# Nanobody changes against Os04g0348600

The target is the Os04g0348600 protein from Oryza.

Target sequence: MAQRVGHSADGVFVMIVDEDKSHANFARGMLSSLNFHVIVYSSPVNALVFLENNAQDVAVVLAAVDMKQLSGFQFLEAARVKRQDLQVISK

Starting nanobody, numbered sequentially rather than by an antibody scheme: QVKLEESGGGLVQAGRSLRLSCAASEHDFGDYTMGWFRQAPGKERESVAVITIRKGITSYADSVKGRFTISRDNAKKTLYLQMNSLKPEDTAVYYCAAFDAYDEDDNSWGQGTQVTVSS

All structures and outcomes here are model predictions, and none has been checked by experiment.

## The CDR2 loop

What does Arg54Phe do in the binder's CDR2? The starting design has no reliable placement on the target, so Arg54 has no known partners.

Prediction: The variant is expected to be a weaker binder and is set aside. It also lacks a reliable placement, so no contacts explain the difference.

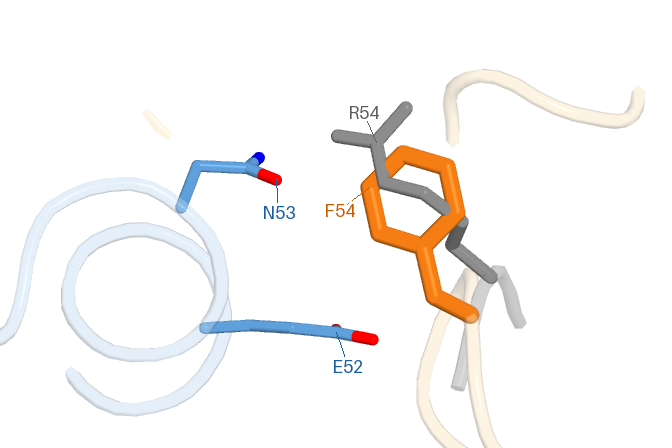
Arg54Phe near target Glu52 and Asn53, with the old side chain gray, the new one orange and target residues blue. In every panel, a dashed line is a polar contact in that particular model; the text goes by what most predictions agree on, which may be fewer bonds.

How does Ile57Leu fare in the same loop, where Ile57 likewise has no assignable contacts?

Prediction: The modelled interaction gets stronger, and this variant becomes the parent sequence. A credible complex emerges, with Leu57 against target Glu52 and Arg80. Leucine branches farther from the backbone than isoleucine, which may fit better beside these long side chains.

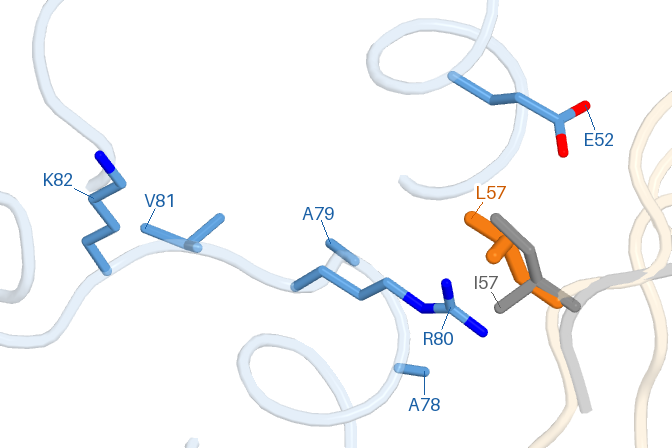
Ile57Leu with target Glu52 and Ala78 through Lys82.

## CDR2 and CDR3 across the target's helices

What follows from Gly56Glu+Ser59Val+Ala101Tyr? In CDR2, Gly56 grazes target Glu52, and Ser59 brushes target Leu70, Gln74 and Ala78. In CDR3, Ala101 lies against target Val49 and Phe50, and its backbone hydrogen-bonds to target Tyr41.

Prediction: Predicted binding is improved, and all three changes are kept. The binder shifts position. Glu56 forms a salt bridge with target Lys82 and a backbone hydrogen bond to target Glu52, lying against it despite their like charges. Val59 rests on target Leu70 and Gln74. Tyr101 hydrogen-bonds to target Tyr41 and packs against it, Asn46 and Val49. The larger side chains probably fill the interface better, but this variant cannot apportion the credit.

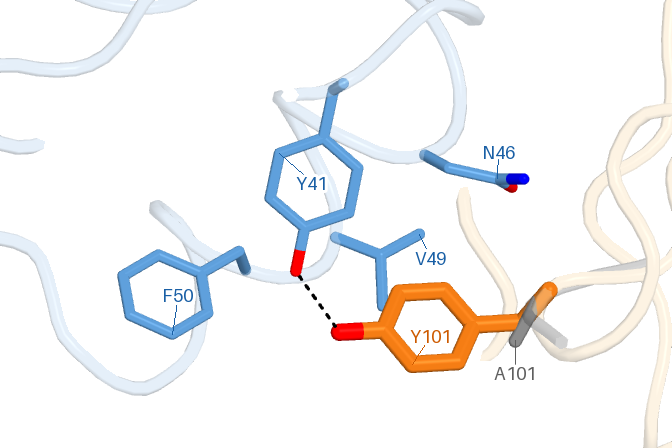
Ala101Tyr with target Tyr41, Asn46, Val49 and Phe50, the old binder overlaid on the new pose.

What happens with Tyr101Pro, which replaces the binder's ring lying against target Tyr41, Asn46 and Val49?

Prediction: This change is predicted to weaken binding, so Tyr101 stays. Pro101 only skims target Asn46, and binder Ile53 leaves target Val49. Proline likely lacks the reach, as well as the hydroxyl, to engage target Tyr41.

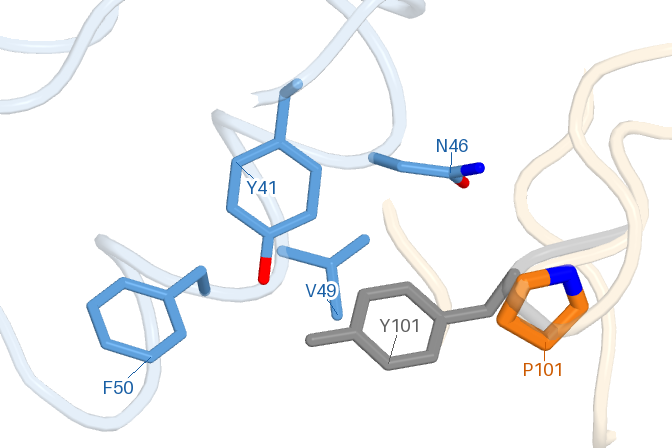
Tyr101Pro with target Tyr41, Asn46, Val49 and Phe50.

How does Phe99Asn affect the binder? Phe99, in CDR3, sits against target Val45 and Gln69.

Prediction: The variant is expected to be a much weaker binder and is dropped. The complex no longer has a dependable arrangement. A small polar amide is probably a poor substitute for a ring covering nonpolar target Val45.

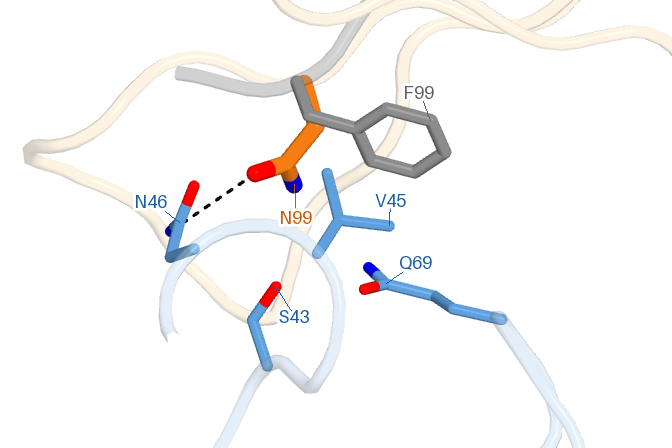
Phe99Asn with target Ser43, Val45, Asn46 and Gln69.

What about Thr52Pro+Phe99Trp+Tyr101Gly? Binder Thr52, in CDR2, touches and hydrogen-bonds to target Glu52. Phe99 covers target Val45 and Gln69, while Tyr101 engages target Tyr41, Asn46 and Val49.

Prediction: Predicted binding is sharply reduced, and the parent sequence stands. No trustworthy placement remains. Losing the threonine hydroxyl, enlarging one ring and deleting another could each contribute, so tryptophan at 99 cannot be judged alone.

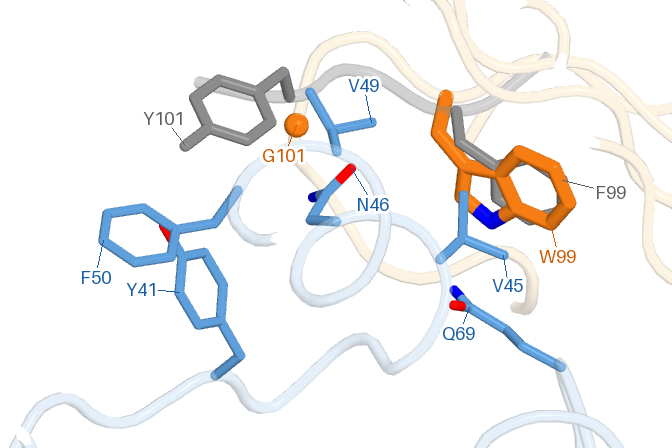
Tyr101Gly and Phe99Trp overlaid on the earlier pose, with target Tyr41, Val45, Asn46, Val49, Phe50 and Gln69.

## Around target Val45 and Leu48

What is the effect of Thr33Met in CDR1, where the binder's threonine rests on target Val45?

Prediction: The modelled interaction gets far weaker, and the change is discarded. The binder cannot be placed with confidence. Methionine could suit valine chemically, but may be too long for the available space.

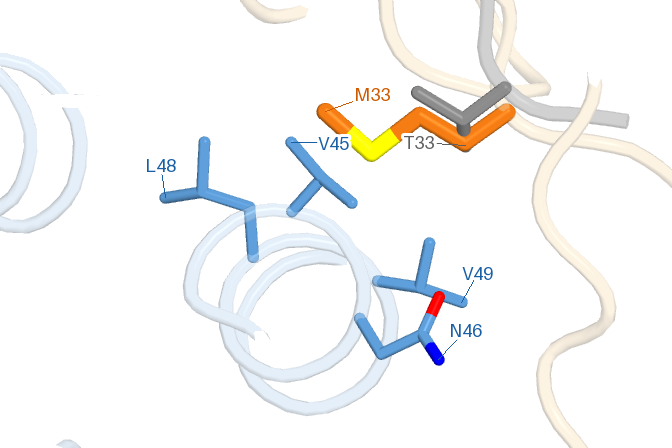
Thr33Met with target Val45, Asn46, Leu48 and Val49.

How does Thr52Leu turn out? Binder Thr52 packs against target Glu52 and shares a hydrogen bond with it.

Prediction: It is predicted to be harmful, so threonine is retained. Leu52 meets target Leu48 instead, and the binder shifts. Binder Lys55 picks up target Glu52, but binder Val50 and Ile53 leave target Leu70 and Val49, respectively. The new nonpolar contact apparently does not repay the lost hydrogen bond and disturbed packing.

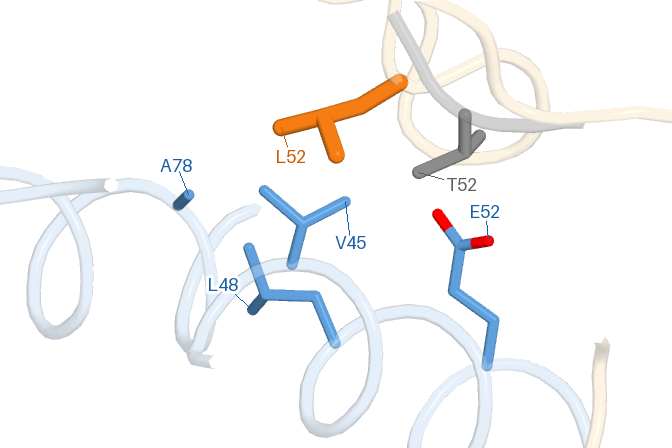
Thr52Leu with target Val45, Leu48, Glu52 and Ala78.

What does Phe99Asp do at the binder's contact with target Val45 and Gln69?

Prediction: This change is predicted to weaken binding greatly and is not kept. Again there is no reliable complex. Like asparagine, aspartate probably leaves the valine poorly covered, and burying its charge would add a cost.

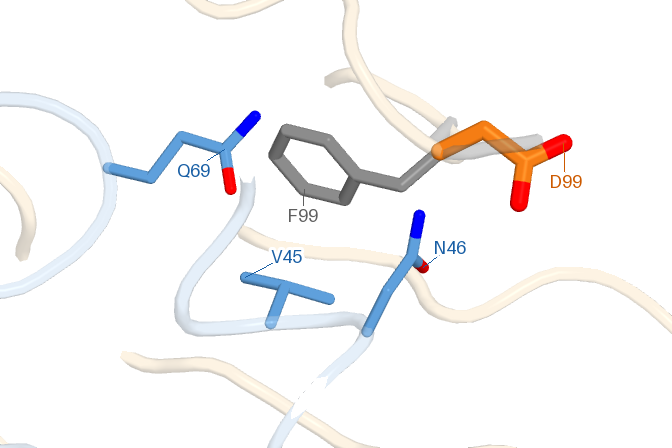
Phe99Asp overlaid on the earlier pose, with target Val45, Asn46 and Gln69.

What comes of Thr33Ala, which shortens the binder's side chain lying on target Val45?

Prediction: The variant is expected to be a stronger binder and becomes the parent sequence. Ala33 only brushes target Val45 and Val49, but contacts appear elsewhere: binder Thr52 reaches target Leu48, the backbone of binder Arg54 hydrogen-bonds to target Glu52, and binder Glu104 meets target Tyr41. Binder Asp62 also moves away from like-charged target Glu77. A smaller residue seems to let the surrounding loops settle onto the target.

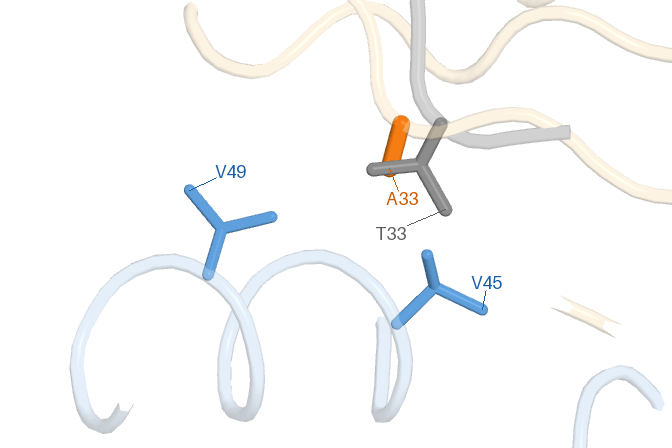
Thr33Ala with target Val45 and Val49.

And Ala33Val, at the spot where the binder's alanine just grazes target Val45 and Val49?

Prediction: Predicted binding is greatly reduced, so Ala33 remains. Val33 packs on target Val45, and binder Glu44 gains a salt bridge to target Lys68. However, the contacts gained with alanine disappear, and the like-charge pair returns. Together with threonine and methionine, this suggests that bulk here costs more than local packing earns.

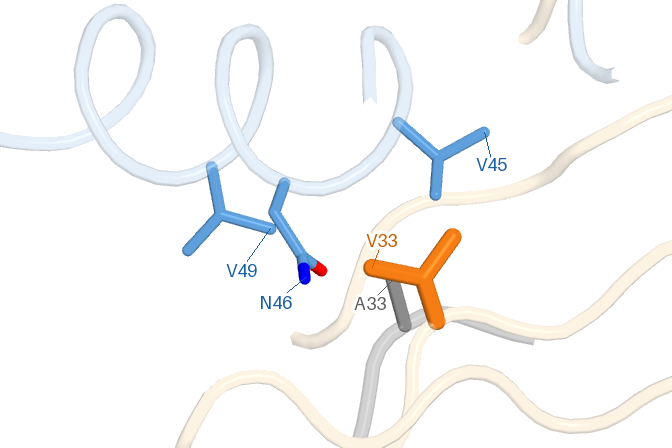
Ala33Val with target Val45, Asn46 and Val49.

## The loops facing target Glu52, Lys82 and Asn46

How does Glu56Asn change matters? Binder Glu56 forms a salt bridge with target Lys82. It also sits against like-charged target Glu52, hydrogen-bonding to it through the backbone.

Prediction: The modelled interaction gets weaker, and Glu56 is kept. Asn56 preserves the backbone bond and adds a hydrogen bond to target Glu52, but the salt bridge goes, as does binder Thr52's packing on that glutamate. The attraction to the lysine probably outweighs the nearby repulsion.

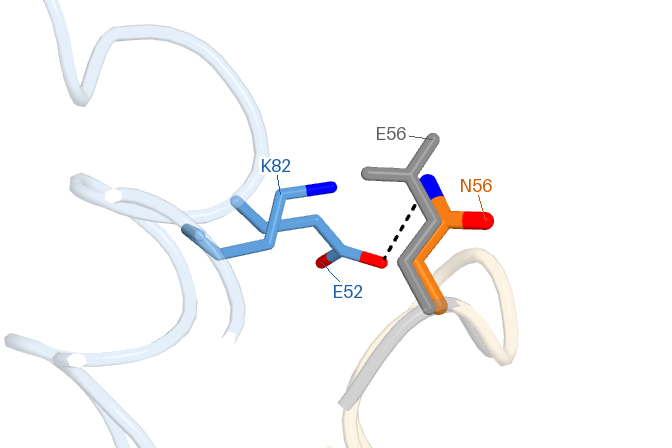
Glu56Asn with target Glu52 and Lys82.

What does Glu56Gly+Leu57Ile+Val59Ser, a return to three starting residues, produce? Binder Glu56 engages target Glu52 and Lys82. Leu57 now sits among target Leu48, Glu52, Val81 and Lys82, and Val59 lies on target Leu70 and Gln74.

Prediction: The combination is predicted to be harmful and is not adopted. Gly56 scarcely reaches target Glu52. Ile57 touches target Glu52, Ala78 and Lys82 but misses Leu48 and Val81, and Ser59 keeps only target Leu70. Despite some gains elsewhere, the lost salt bridge and thinner packing plausibly explain the result, though their shares cannot be separated.

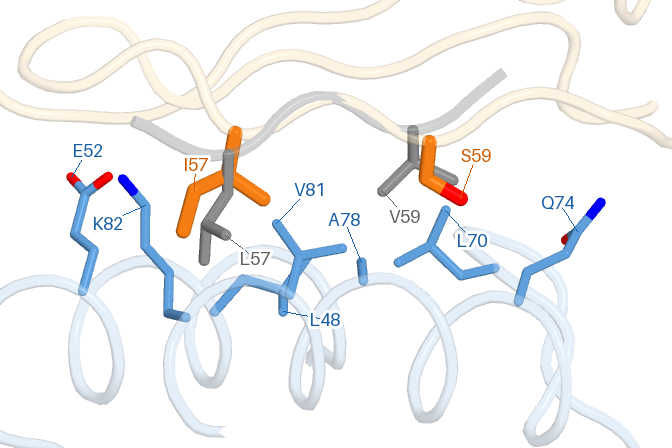
Leu57Ile and Val59Ser with target Leu48, Glu52, Leu70, Gln74, Val81 and Lys82.

What is expected of Asp100Ser in CDR3? Binder Asp100 contacts the target only through a backbone hydrogen bond to Asn46.

Prediction: The variant is expected to be a weaker binder, leaving the parent sequence in place. Ser100 keeps the backbone bond and binder Glu44 pairs with target Lys68, yet binder Tyr101 loses target Tyr41 and binder Val50 loses target Leu70. Aspartate may act indirectly, shaping the loop that presents the tyrosine.

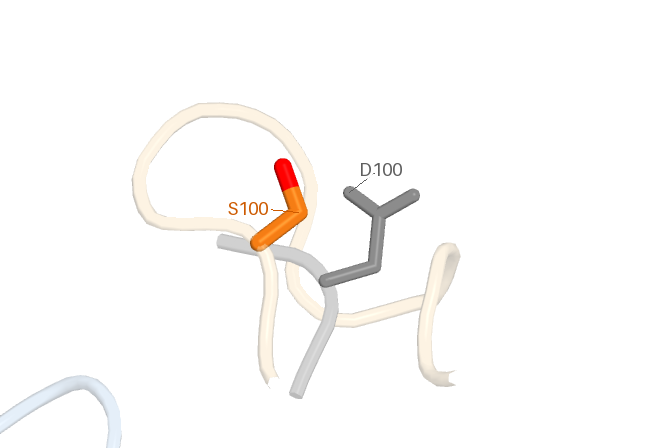
Asp100Ser, with no target residue close enough to be drawn.

How does Ile53Pro fare in CDR2? Binder Ile53 rests on target Val49, and its backbone hydrogen-bonds to target Glu52.

Prediction: This change is predicted to strengthen binding and is carried forward. Pro53 still packs on target Val49 but lacks the hydrogen bond, so the contacts do not explain the gain. Proline may stiffen the loop in a suitable shape.

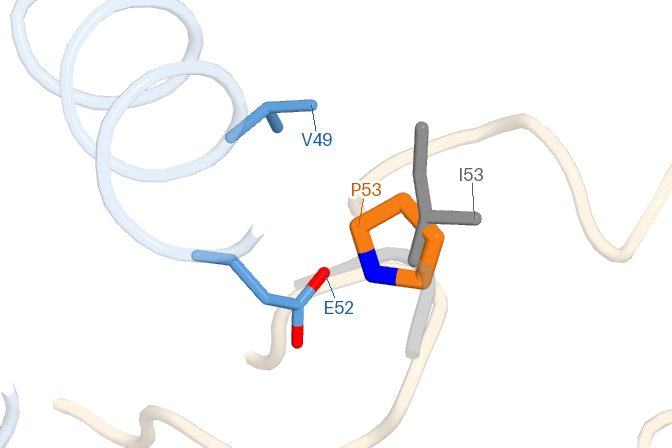
Ile53Pro with target Val49 and Glu52.

What happens with Leu57Ser, given that the binder's leucine is lodged among target Leu48, Glu52, Val81 and Lys82?

Prediction: The modelled interaction gets much weaker, so Leu57 stays. Ser57 hydrogen-bonds to target Glu52 and Lys82 but gives up the packing, and binder Arg54 loses its hold on target Glu52. Exposed hydrogen bonds compete with water and likely cannot replace a well-fitted nonpolar side chain.

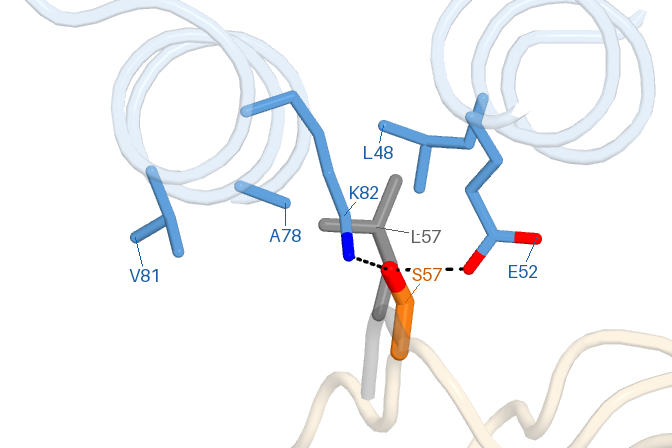
Leu57Ser with target Leu48, Glu52, Ala78, Val81 and Lys82.

## The whole interface

The best design overall carries Thr33Ala+Ile53Pro+Gly56Glu+Ile57Leu+Ser59Val+Ala101Tyr. It is expected to be a far stronger binder than the start, and its interface is modelled with confidence.

Final sequence: QVKLEESGGGLVQAGRSLRLSCAASEHDFGDYAMGWFRQAPGKERESVAVITPRKELTVYADSVKGRFTISRDNAKKTLYLQMNSLKPEDTAVYYCAAFDYYDEDDNSWGQGTQVTVSS

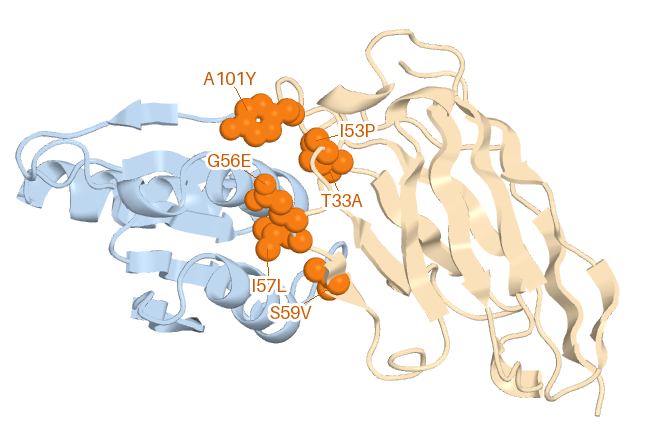
The whole final complex, with the target pale blue, the binder pale orange and side chains that differ from the start as orange spheres.

The predictions favor a binder that covers the nonpolar faces of two target helices and the adjoining loop. Leucine at binder position 57 fits between target Leu48 and Val81, phenylalanine at 99 covers target Val45, and proline at 53 rests on target Val49. Tyrosine at 101 reaches target Tyr41, apparently supported by aspartate at 100. Valine at 59 suits target Leu70, though it is never tested alone.

Polar contacts surround this packing. The models prefer threonine at binder position 52, hydrogen-bonding to target Glu52 alongside the CDR2 backbone, and glutamate at 56, paired with target Lys82. At the edges, binder Glu44, Lys65 and Asp105 form salt bridges with target Lys68, Glu77 and Lys21, respectively, and binder Glu104 hydrogen-bonds to target Ser42, Ser43 and Asn46, but none of these positions is varied.

The predictions favor keeping binder position 33 as small as alanine, and they argue against small polar residues at 57 or 99, leucine at 52, and removing the tyrosine at 101 or the charge at 56.